Researcher: The target is an alkyl hydroperoxide reductase subunit C/thiol specific antioxidant domain-containing protein from Methylocaldum.

Target sequence: MCIDMKKIFAPLCLLLTLCSAPLYAENQTQPFKAGTLNEILKARQGKPFMLMFWSLDCTSCMKDLDALSASMKKHPKLDLVMVSTDEAEFSGEVAEVLEKHKLGQVESWIFDESNAQRLRYEVDPSWYGELPRSYFYDAGHNRLPVSGAITTEHIDAWVAAVKP

Starting minibinder: MSPERKREIIKKLKKFYAKHVKDPEARFKIRQALKKLKQYVGSPDKEFLIRYQEVVDEMRKHADDPEELEKLLKKLEKQ

Computed backbone of the complex, before any changes:
């Protein structure tokens, strides 16, 4: 009765397709839509991480990029996810900016919905859209929101608290 | 001019911008002009064309291939 080979072939073909052909050579900027936050959380079940919303037009976000890169280097286990609130047509420029600032390996998303306000509300009803906007998730995915510039001290303190 | 045609014009301007504008300060200025132009897709053609001209003026200052820009603009403006 347990002929695992027949059932294994169907799921294994699906798994091999996902494993054998990852079209993402370097962290391509992916579309962030309704439900995407839940996907990001599910991929990190039981794991702390940092989520940062930014844009190409946000001057303080742009000033923070080198400090973020330095923090990633200082904390190799730090899991950073960046979500641009720019229009999806600018995904190439978003990726170029991250690469220029040595963040090309960071998981990167860009808003891809006609109603950005609804997308922000789905993320956090208390968020008014100000940037940079960061969320520090612990292993239970309790989150601490921080608006404004992120300092190395913020990141160091959070890393010490969650010990990723 | 239809909203669809206006969106097509914006798409072509964004494609040129992505390939031919390198300077970060120029990129910032042109992104602001493009975002403003998009707000006028539903407006009378006169208002849209004023904002279109603002994008074109900034692109003329900063594009790395002026001949390719003028070729694009001629194509867009024949319609």
């Amino acid at each position: 009765m347990c002929i695992d080979m027949k059932k294994i072939f169907a799921p294994l073909c699906l798994l091999l397709t996902l494993c054998s052909a990852p079209l993402y050579a370097e962290n391509q900027t992916q579309p962030f839509k309704a439900g995407t936050l839940n996907e990001i959380l599910k991929a990190r079940q039981g794991k702390p991480f940092m989520l940062m919303f930014w844009s190409l037009d946000c001057t303080s976000c742009m000033k923070d990029l080198d400090a973020l890169s330095a923090s990633m280097k200082k904390h190799p286990k730090l899991d950073l996810v960046m979500v641009s609130t720019d229009e999806a047509e600018f995904s190439g420029e978003v990726a170029e900016v991250l690469e220029k600032h040595k963040l090309g390996q960071v998981e990167s998303w860009i808003f891809d919905e006609s109603n950005a306000q609804r997308l922000r509300y789905e993320v956090d009803p208390s968020w008014y859209g100000e940037l940079p906007r960061s969320y520090f998730y612990d292993a239970g995915h309790n989150r601490l929101p921080v608006s404004g510039a992120i300092t190395t001290e913020h990141i160091d303190a959070w890393v010490a608290a969650v010990k990723p | 001019m239809s909203p669809e045609r206006k969106r097509e014009i914006i798409k072509k301007l964004k494609k040129f911008y992505a390939k031919h504008v390198k300077d970060p300060e120029a990129r910032f200025k042109i992104r602001q002009a493009l975002k403003k132009l998009k707000q006028y897709v539903g407006s009378p053609d006169k208002e849209f064309l004023i904002r279109y001209q603002e994008v074109v003026d900034e692109m003329r200052k900063h594009a790395d291939d002026p001949e390719e820009l003028e070729k694009l603009l001629k194509k867009l403006e024949k319609q």

How does this design sit on the target?

Modeller: The helical, 79-residue binder has no reliable placement. Every structure here is predicted, and each verdict on binding comes from scoring those modelled interfaces, not from measurement.

Researcher: The first round changes the binder's helix 3 with E54K. What happens?

Modeller: Predicted affinity is essentially unchanged. Reversing this charge leaves the binder without a settled position, so the starting design remains the incumbent, the best so far.

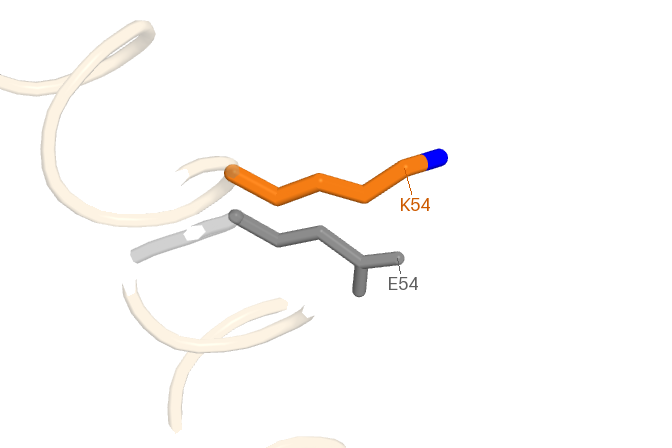
E54K is shown with the old side chain gray and the new one orange, and no target residue, otherwise blue, is near enough to draw. In every panel, a dashed line is a polar contact in that particular model; the text counts only contacts that most of the models share.

Researcher: What about K12E and A18V in helix 1, with D64T in a loop?

Modeller: That is level with the incumbent by the score. The binder's Val18 now rests against the target's Glu93, while its Glu12 and Thr64 make no consistent contact. None of the changes is kept.

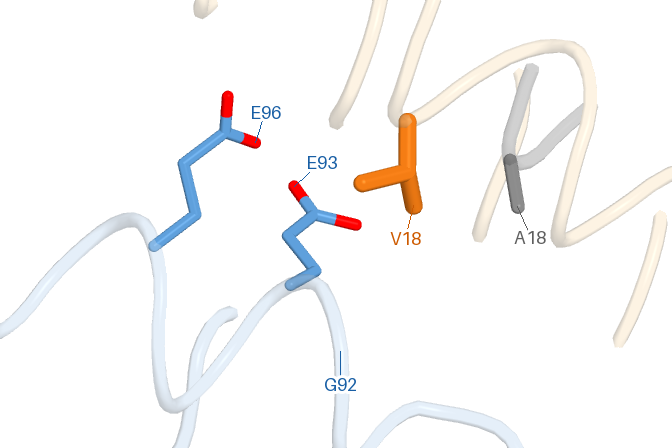
A18V is shown with the target's Gly92, Glu93 and Glu96.

Researcher: And A18V with H20L in helix 1 and K35R in helix 2?

Modeller: Predicted affinity is higher, and this becomes the incumbent. Where there was no defined interface, the binder's Arg35 forms salt bridges with the target's Asp57 and Glu87 and lies against Glu87 and Phe90. Val18 again meets the target's Glu93, while Leu20 has no lasting contact. Arginine's broad guanidinium group can span several carboxylates, making it a plausible contributor, but the three changes arrive together.

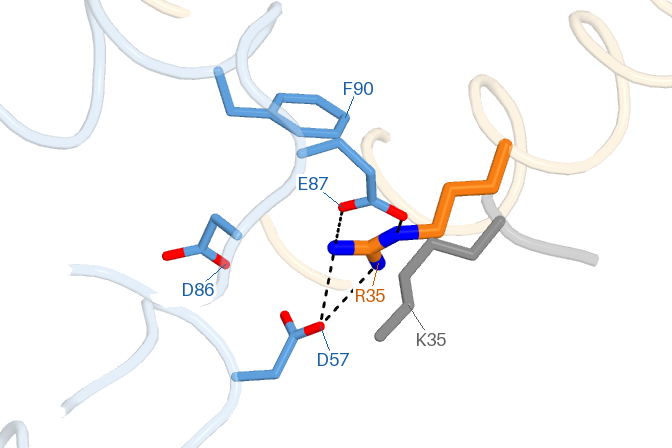
K35R is shown with the target's Asp57, Asp86, Glu87 and Phe90.

Researcher: How do K14Y in helix 1 and R27S and K38R in helix 2 fare?

Modeller: They are far inferior by the score, and the binder's placement becomes uncertain. In the incumbent, Lys14 lies against the target's Glu89 and Phe90, Arg27 pairs with its Glu93 and Glu96, and Lys38 pairs with its Glu89. Serine lacks arginine's reach and charge, though either other change could also matter.

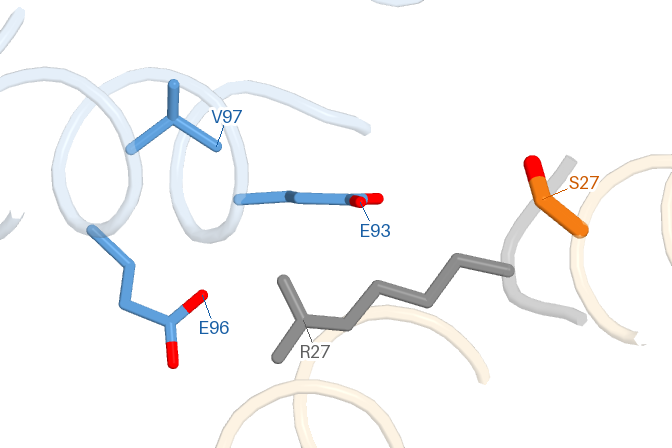
R27S is overlaid on the incumbent's pose beside the target's Glu93, Glu96 and Val97.

Researcher: Suppose K14Y comes with Y17K, also in helix 1, and Q32F in helix 2?

Modeller: Predicted affinity is much lower, with no dependable pose. The binder's Tyr17 both packs against and hydrogen-bonds to the target's Glu93, whereas its Gln32 only grazes the target's Asp57. Lysine might seem suited to a glutamate, but it gives up the ring, and tyrosine at 14 may crowd the interface.

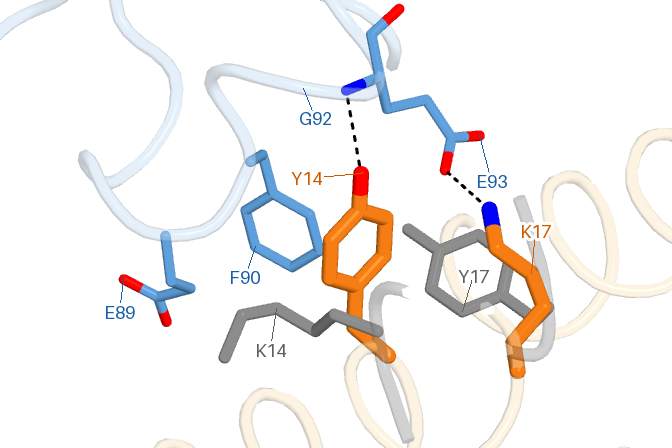
K14Y and Y17K are shown with the target's Glu89, Phe90, Gly92 and Glu93.

Researcher: Next come L34I in helix 2, A63T in a loop and K74E in helix 4.

Modeller: This design is superior by the score, and all three changes carry forward. None of these positions touches the target consistently before or after, so the contacts do not explain the gain.

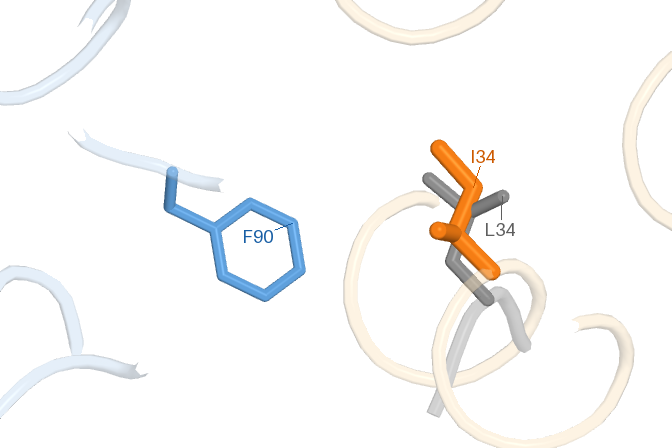
L34I is shown near the target's Phe90.

Researcher: What do Y17H, V18I and R35Y do?

Modeller: They give much lower predicted affinity and no clear docking position. The incumbent's Tyr17 holds the target's Glu93, its Val18 sits against Glu93 and Glu96, and its Arg35 bridges Asp57 and Glu87. A neutral tyrosine cannot replace those salt bridges, which may account for part of the loss.

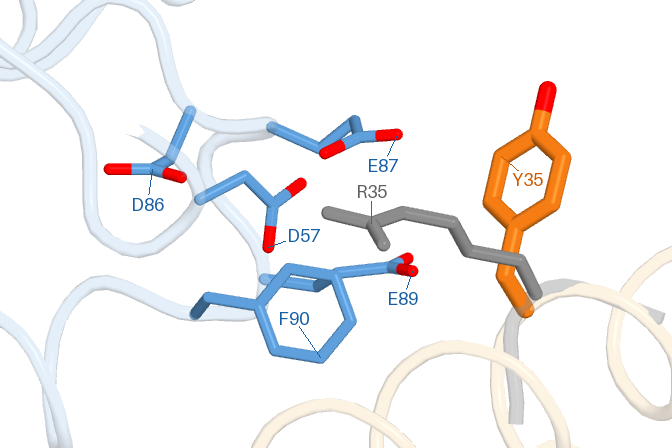
R35Y is overlaid on the incumbent's pose beside the target's Asp57, Asp86, Glu87, Glu89 and Phe90.

Researcher: And K38Q alone?

Modeller: It is far inferior by the score. The binder's Lys38 packs against the target's Glu89 and forms a salt bridge with it; glutamine instead hydrogen-bonds to the target's Glu87. Elsewhere, Tyr17 gains contact with the target's Phe90 and Arg35 pairs with its Asp86, while Val18 loses its Glu96. Since this is a single change, I infer that the charged link to Glu89 is worth more than those gains.

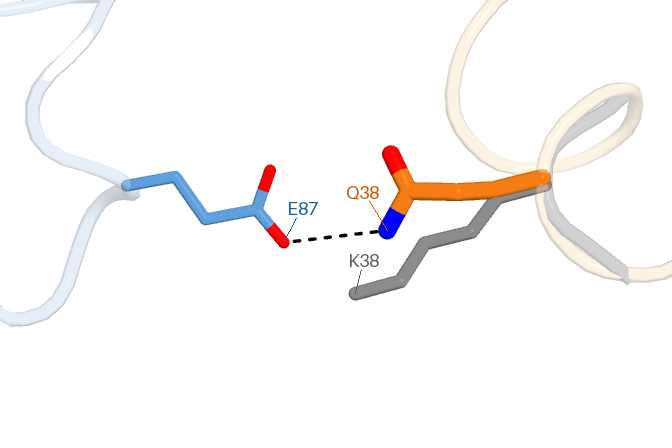
K38Q is shown with the target's Glu87, with the old binder overlaid on the new pose.

Researcher: How about R27N, R31H and K38M, all in helix 2?

Modeller: Predicted affinity is far lower, and the pose becomes unreliable. The incumbent's Arg31 forms salt bridges with the target's Asp57 and Glu93, lies against Leu56 and Phe90, and hydrogen-bonds to the Leu56 backbone. Replacing it along with Arg27 and Lys38 removes three positive charges facing an acidic surface, a likely reason for the drop.

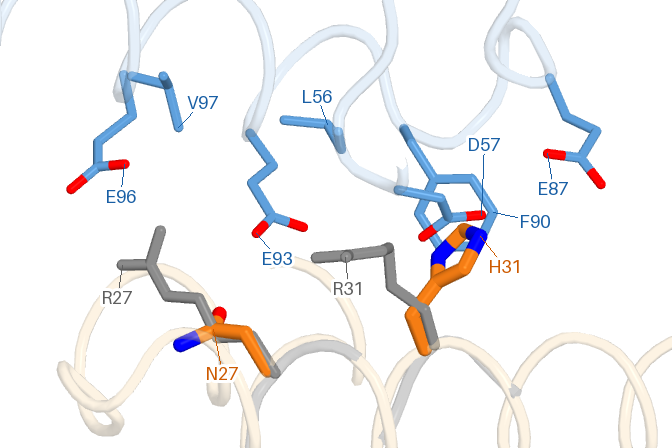
R31H and R27N are overlaid on the incumbent's pose beside the target's Leu56, Asp57, Phe90, Glu93 and Glu96.

Researcher: What follows from Y17M, R27H and R35N?

Modeller: The variant is much inferior by the score and cannot be placed with confidence. Methionine lacks the hydroxyl that Tyr17 offers the target's Glu93. Histidine and asparagine, shorter and largely or wholly uncharged, are probably poor substitutes for the arginines that pair with the target's Glu93, Glu96, Asp57 and Glu87.

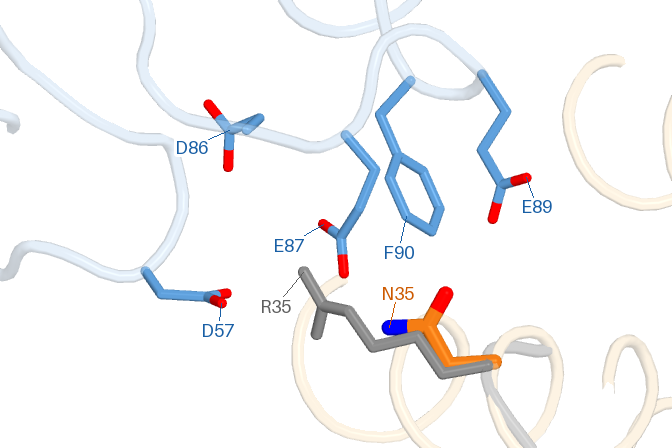
R35N is overlaid on the incumbent's pose beside the target's Asp57, Asp86, Glu87 and Phe90.

Researcher: And Y17F, R35K and K38R?

Modeller: Predicted affinity is much lower, with no settled pose. The ring and both charges survive, but phenylalanine cannot make Tyr17's hydrogen bond to the target's Glu93. The other changes alter the groups that meet the target's Asp57, Glu87 and Glu89. This suggests that exact geometry matters as well as charge, without showing which change is responsible.

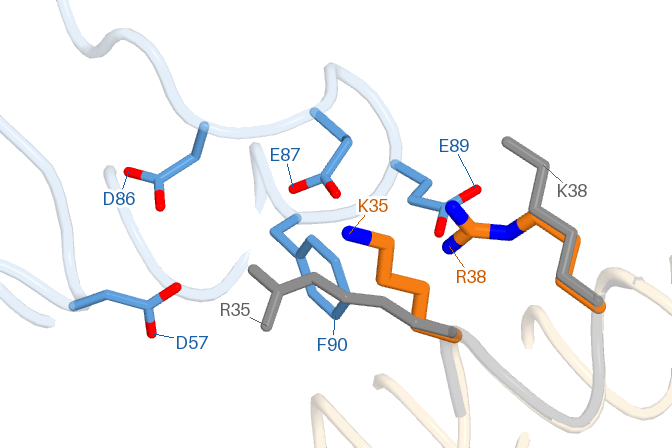
R35K and K38R are overlaid on the incumbent's pose beside the target's Asp57, Asp86, Glu87 and Glu89.

Researcher: What does K14A do by itself?

Modeller: It is far superior by the score and becomes the incumbent. Alanine keeps the packing against the target's Glu89 and Phe90 that lysine provided without a salt bridge. Along helix 1, Ile10 now meets the target's Glu89, Tyr17 its Phe90 and Val18 its Gly92, although Arg31 in helix 2 loses its hydrogen bond to the target's Leu56 backbone. A small side chain probably lets helix 1 settle closer, which also fits the poor showing of both variants with tyrosine here.

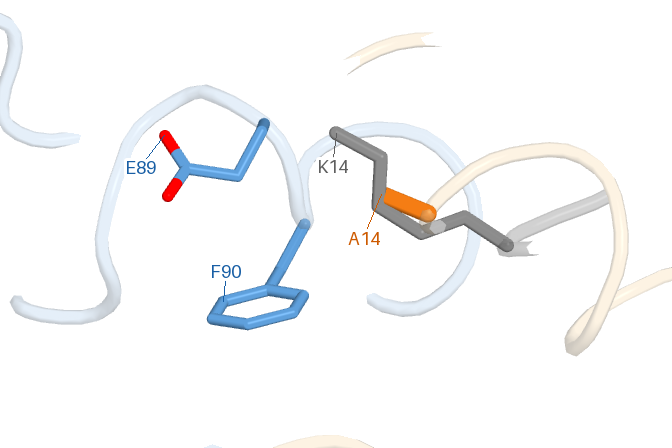
K14A is shown with the target's Glu89 and Phe90.

Researcher: What about R31D alone?

Modeller: Predicted affinity is far lower, and no reliable pose remains. Arg31 packs against the target's Leu56 and Phe90 while bridging its Asp57 and Glu93. Aspartate is too short to copy that packing and would presumably be repelled by both acids.

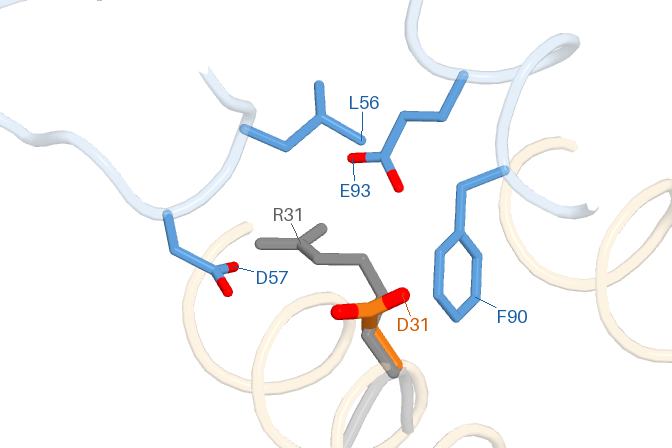
R31D is overlaid on the incumbent's pose beside the target's Leu56, Asp57, Phe90 and Glu93.

Researcher: Take Y17W, R27V and R35K together.

Modeller: That combination is far inferior by the score, with an uncertain placement. The incumbent's Arg35 now reaches the target's Asp57, Asp86 and Glu87, a cluster lysine may cover less well. Valine cannot make Arg27's salt bridges to the target's Glu93 and Glu96, and tryptophan may fit poorly where Tyr17 meets its Phe90 and Glu93.

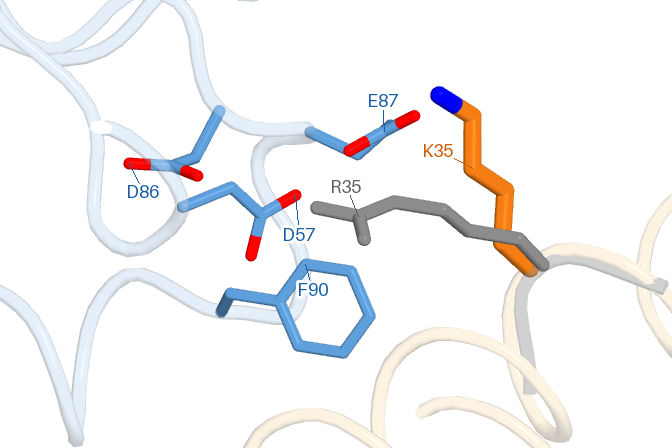
R35K is overlaid on the incumbent's pose beside the target's Asp57, Asp86, Glu87 and Phe90.

Researcher: How do R27N, F28R and K38N fare along helix 2?

Modeller: Predicted affinity is much lower. The salt bridges from binder positions 27 and 38 disappear, and the asparagines only brush the target's Glu93 and Glu89. Phe28 packs against the target's Asp57, but arginine there hardly reaches it despite the complementary charge. The binder's Ile10 and Val18 also lose the target's Glu89 and Gly92, respectively. Adding a charge nearby apparently does not replace well-placed ones.

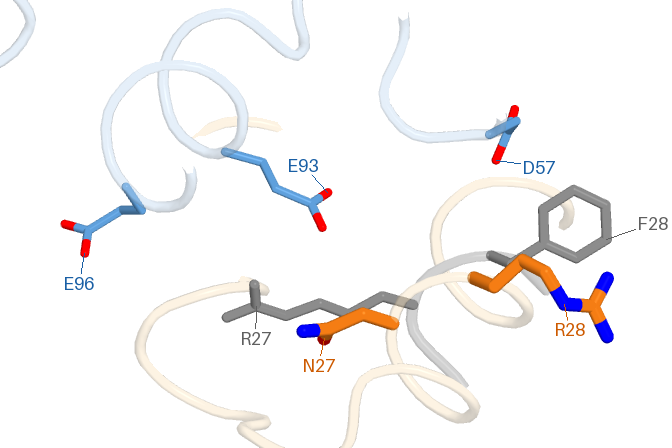
R27N and F28R are shown with the target's Asp57, Glu93 and Glu96.

Researcher: And Y17I, R31Q and R35L?

Modeller: By the score, they are greatly inferior, and the binder has no defined position. Glutamine and leucine cannot reproduce the arginines' salt bridges to the target's Asp57, Asp86, Glu87 and Glu93, while isoleucine lacks Tyr17's ring and hydroxyl. Any of these losses could contribute.

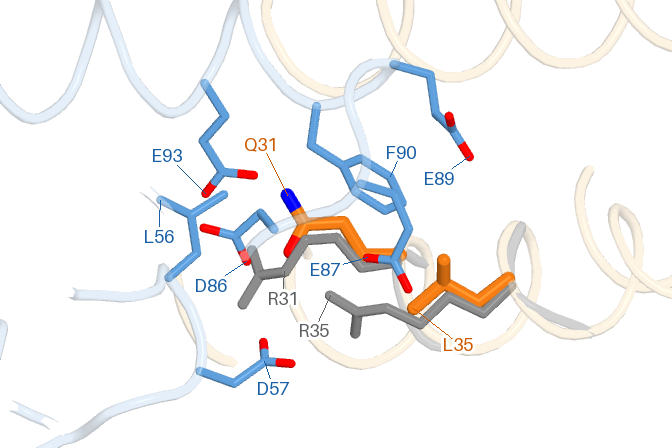
R35L and R31Q are overlaid on the incumbent's pose beside the target's Asp57, Asp86, Glu87, Phe90 and Glu93.

Researcher: What about Y17H and R31F, with K22H in the loop after helix 1?

Modeller: Predicted affinity is far lower, without a trustworthy pose. The incumbent's Lys22 pairs with the target's Glu96, which a mostly neutral histidine is unlikely to match. Phenylalanine at 31 might suit the target's Leu56 and Phe90 but offers Asp57 and Glu93 no charge. Tyr17's hydroxyl goes too.

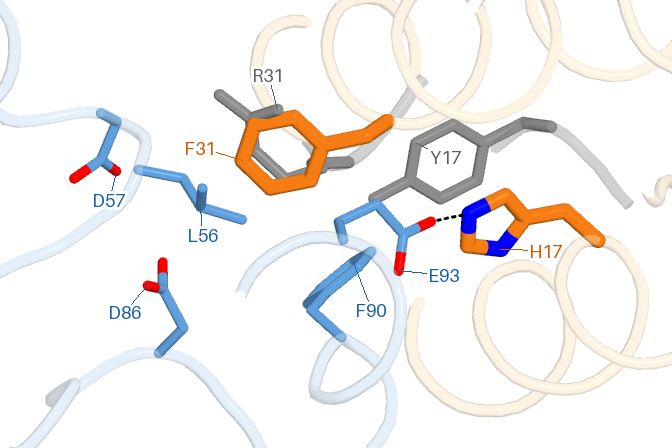
R31F and Y17H are shown with the target's Leu56, Asp57, Phe90 and Glu93.

Researcher: And I10K, R27V and R31Y?

Modeller: This variant is much inferior by the score, and its placement is unresolved. Lysine replaces Ile10, which packs against the target's Glu89. Any attraction it adds seems unable to offset removing the arginines that pair with the target's Asp57, Glu93 and Glu96, though it could itself be harmful.

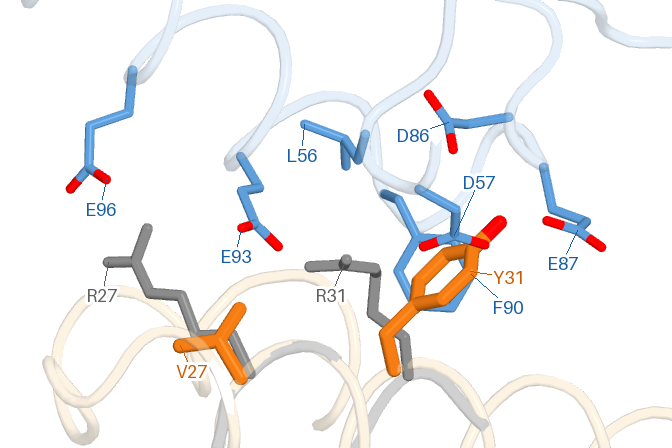
R31Y and R27V are overlaid on the incumbent's pose beside the target's Leu56, Asp57, Phe90, Glu93 and Glu96.

Researcher: Which design is best overall?

Modeller: It is the incumbent from the K14A round, carrying K14A, A18V, H20L, L34I, K35R, A63T and K74E. Its predicted affinity is far higher than the starting design's, and its modelled interface is confident.

Final sequence: MSPERKREIIKKLAKFYVKLVKDPEARFKIRQAIRKLKQYVGSPDKEFLIRYQEVVDEMRKHTDDPEELEKLLEKLEKQ

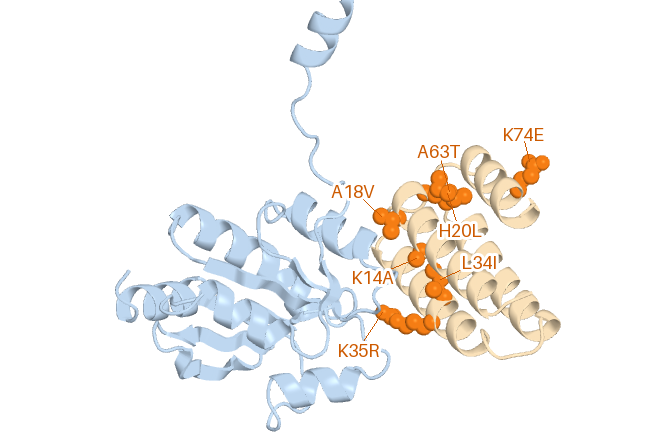
The final complex shows the target in pale blue and the binder in pale orange, with side chains that differ from the start as orange spheres.

Researcher: So what does this target want from a binder?

Modeller: The predictions favor long, positively charged side chains arranged over the acidic patch around the target's Phe90. On binder helix 2, Arg27 pairs with the target's Glu93 and Glu96, Arg31 with Asp57 and Glu93, Arg35 with Asp57, Asp86 and Glu87, and Lys38 with Glu89. The binder's loop residue Lys22 also reaches Glu96, while its Phe28 and Ile34 rest against the target's Asp57 and Phe90, respectively.

On helix 1, they favor close packing: Ile10 against the target's Glu89, a small Ala14 against Glu89 and Phe90, Val18 against Gly92, Glu93 and Glu96, and Tyr17 lying on Phe90 while hydrogen-bonding to Glu93.

Single changes give the firmest predicted guidance: keep binder position 14 small, avoid an acid at 31, and avoid trading Lys38 for neutral glutamine. Replacing Tyr17, Arg27 or Arg35 is also disfavored, even with similar residues, though that evidence comes only from combined changes.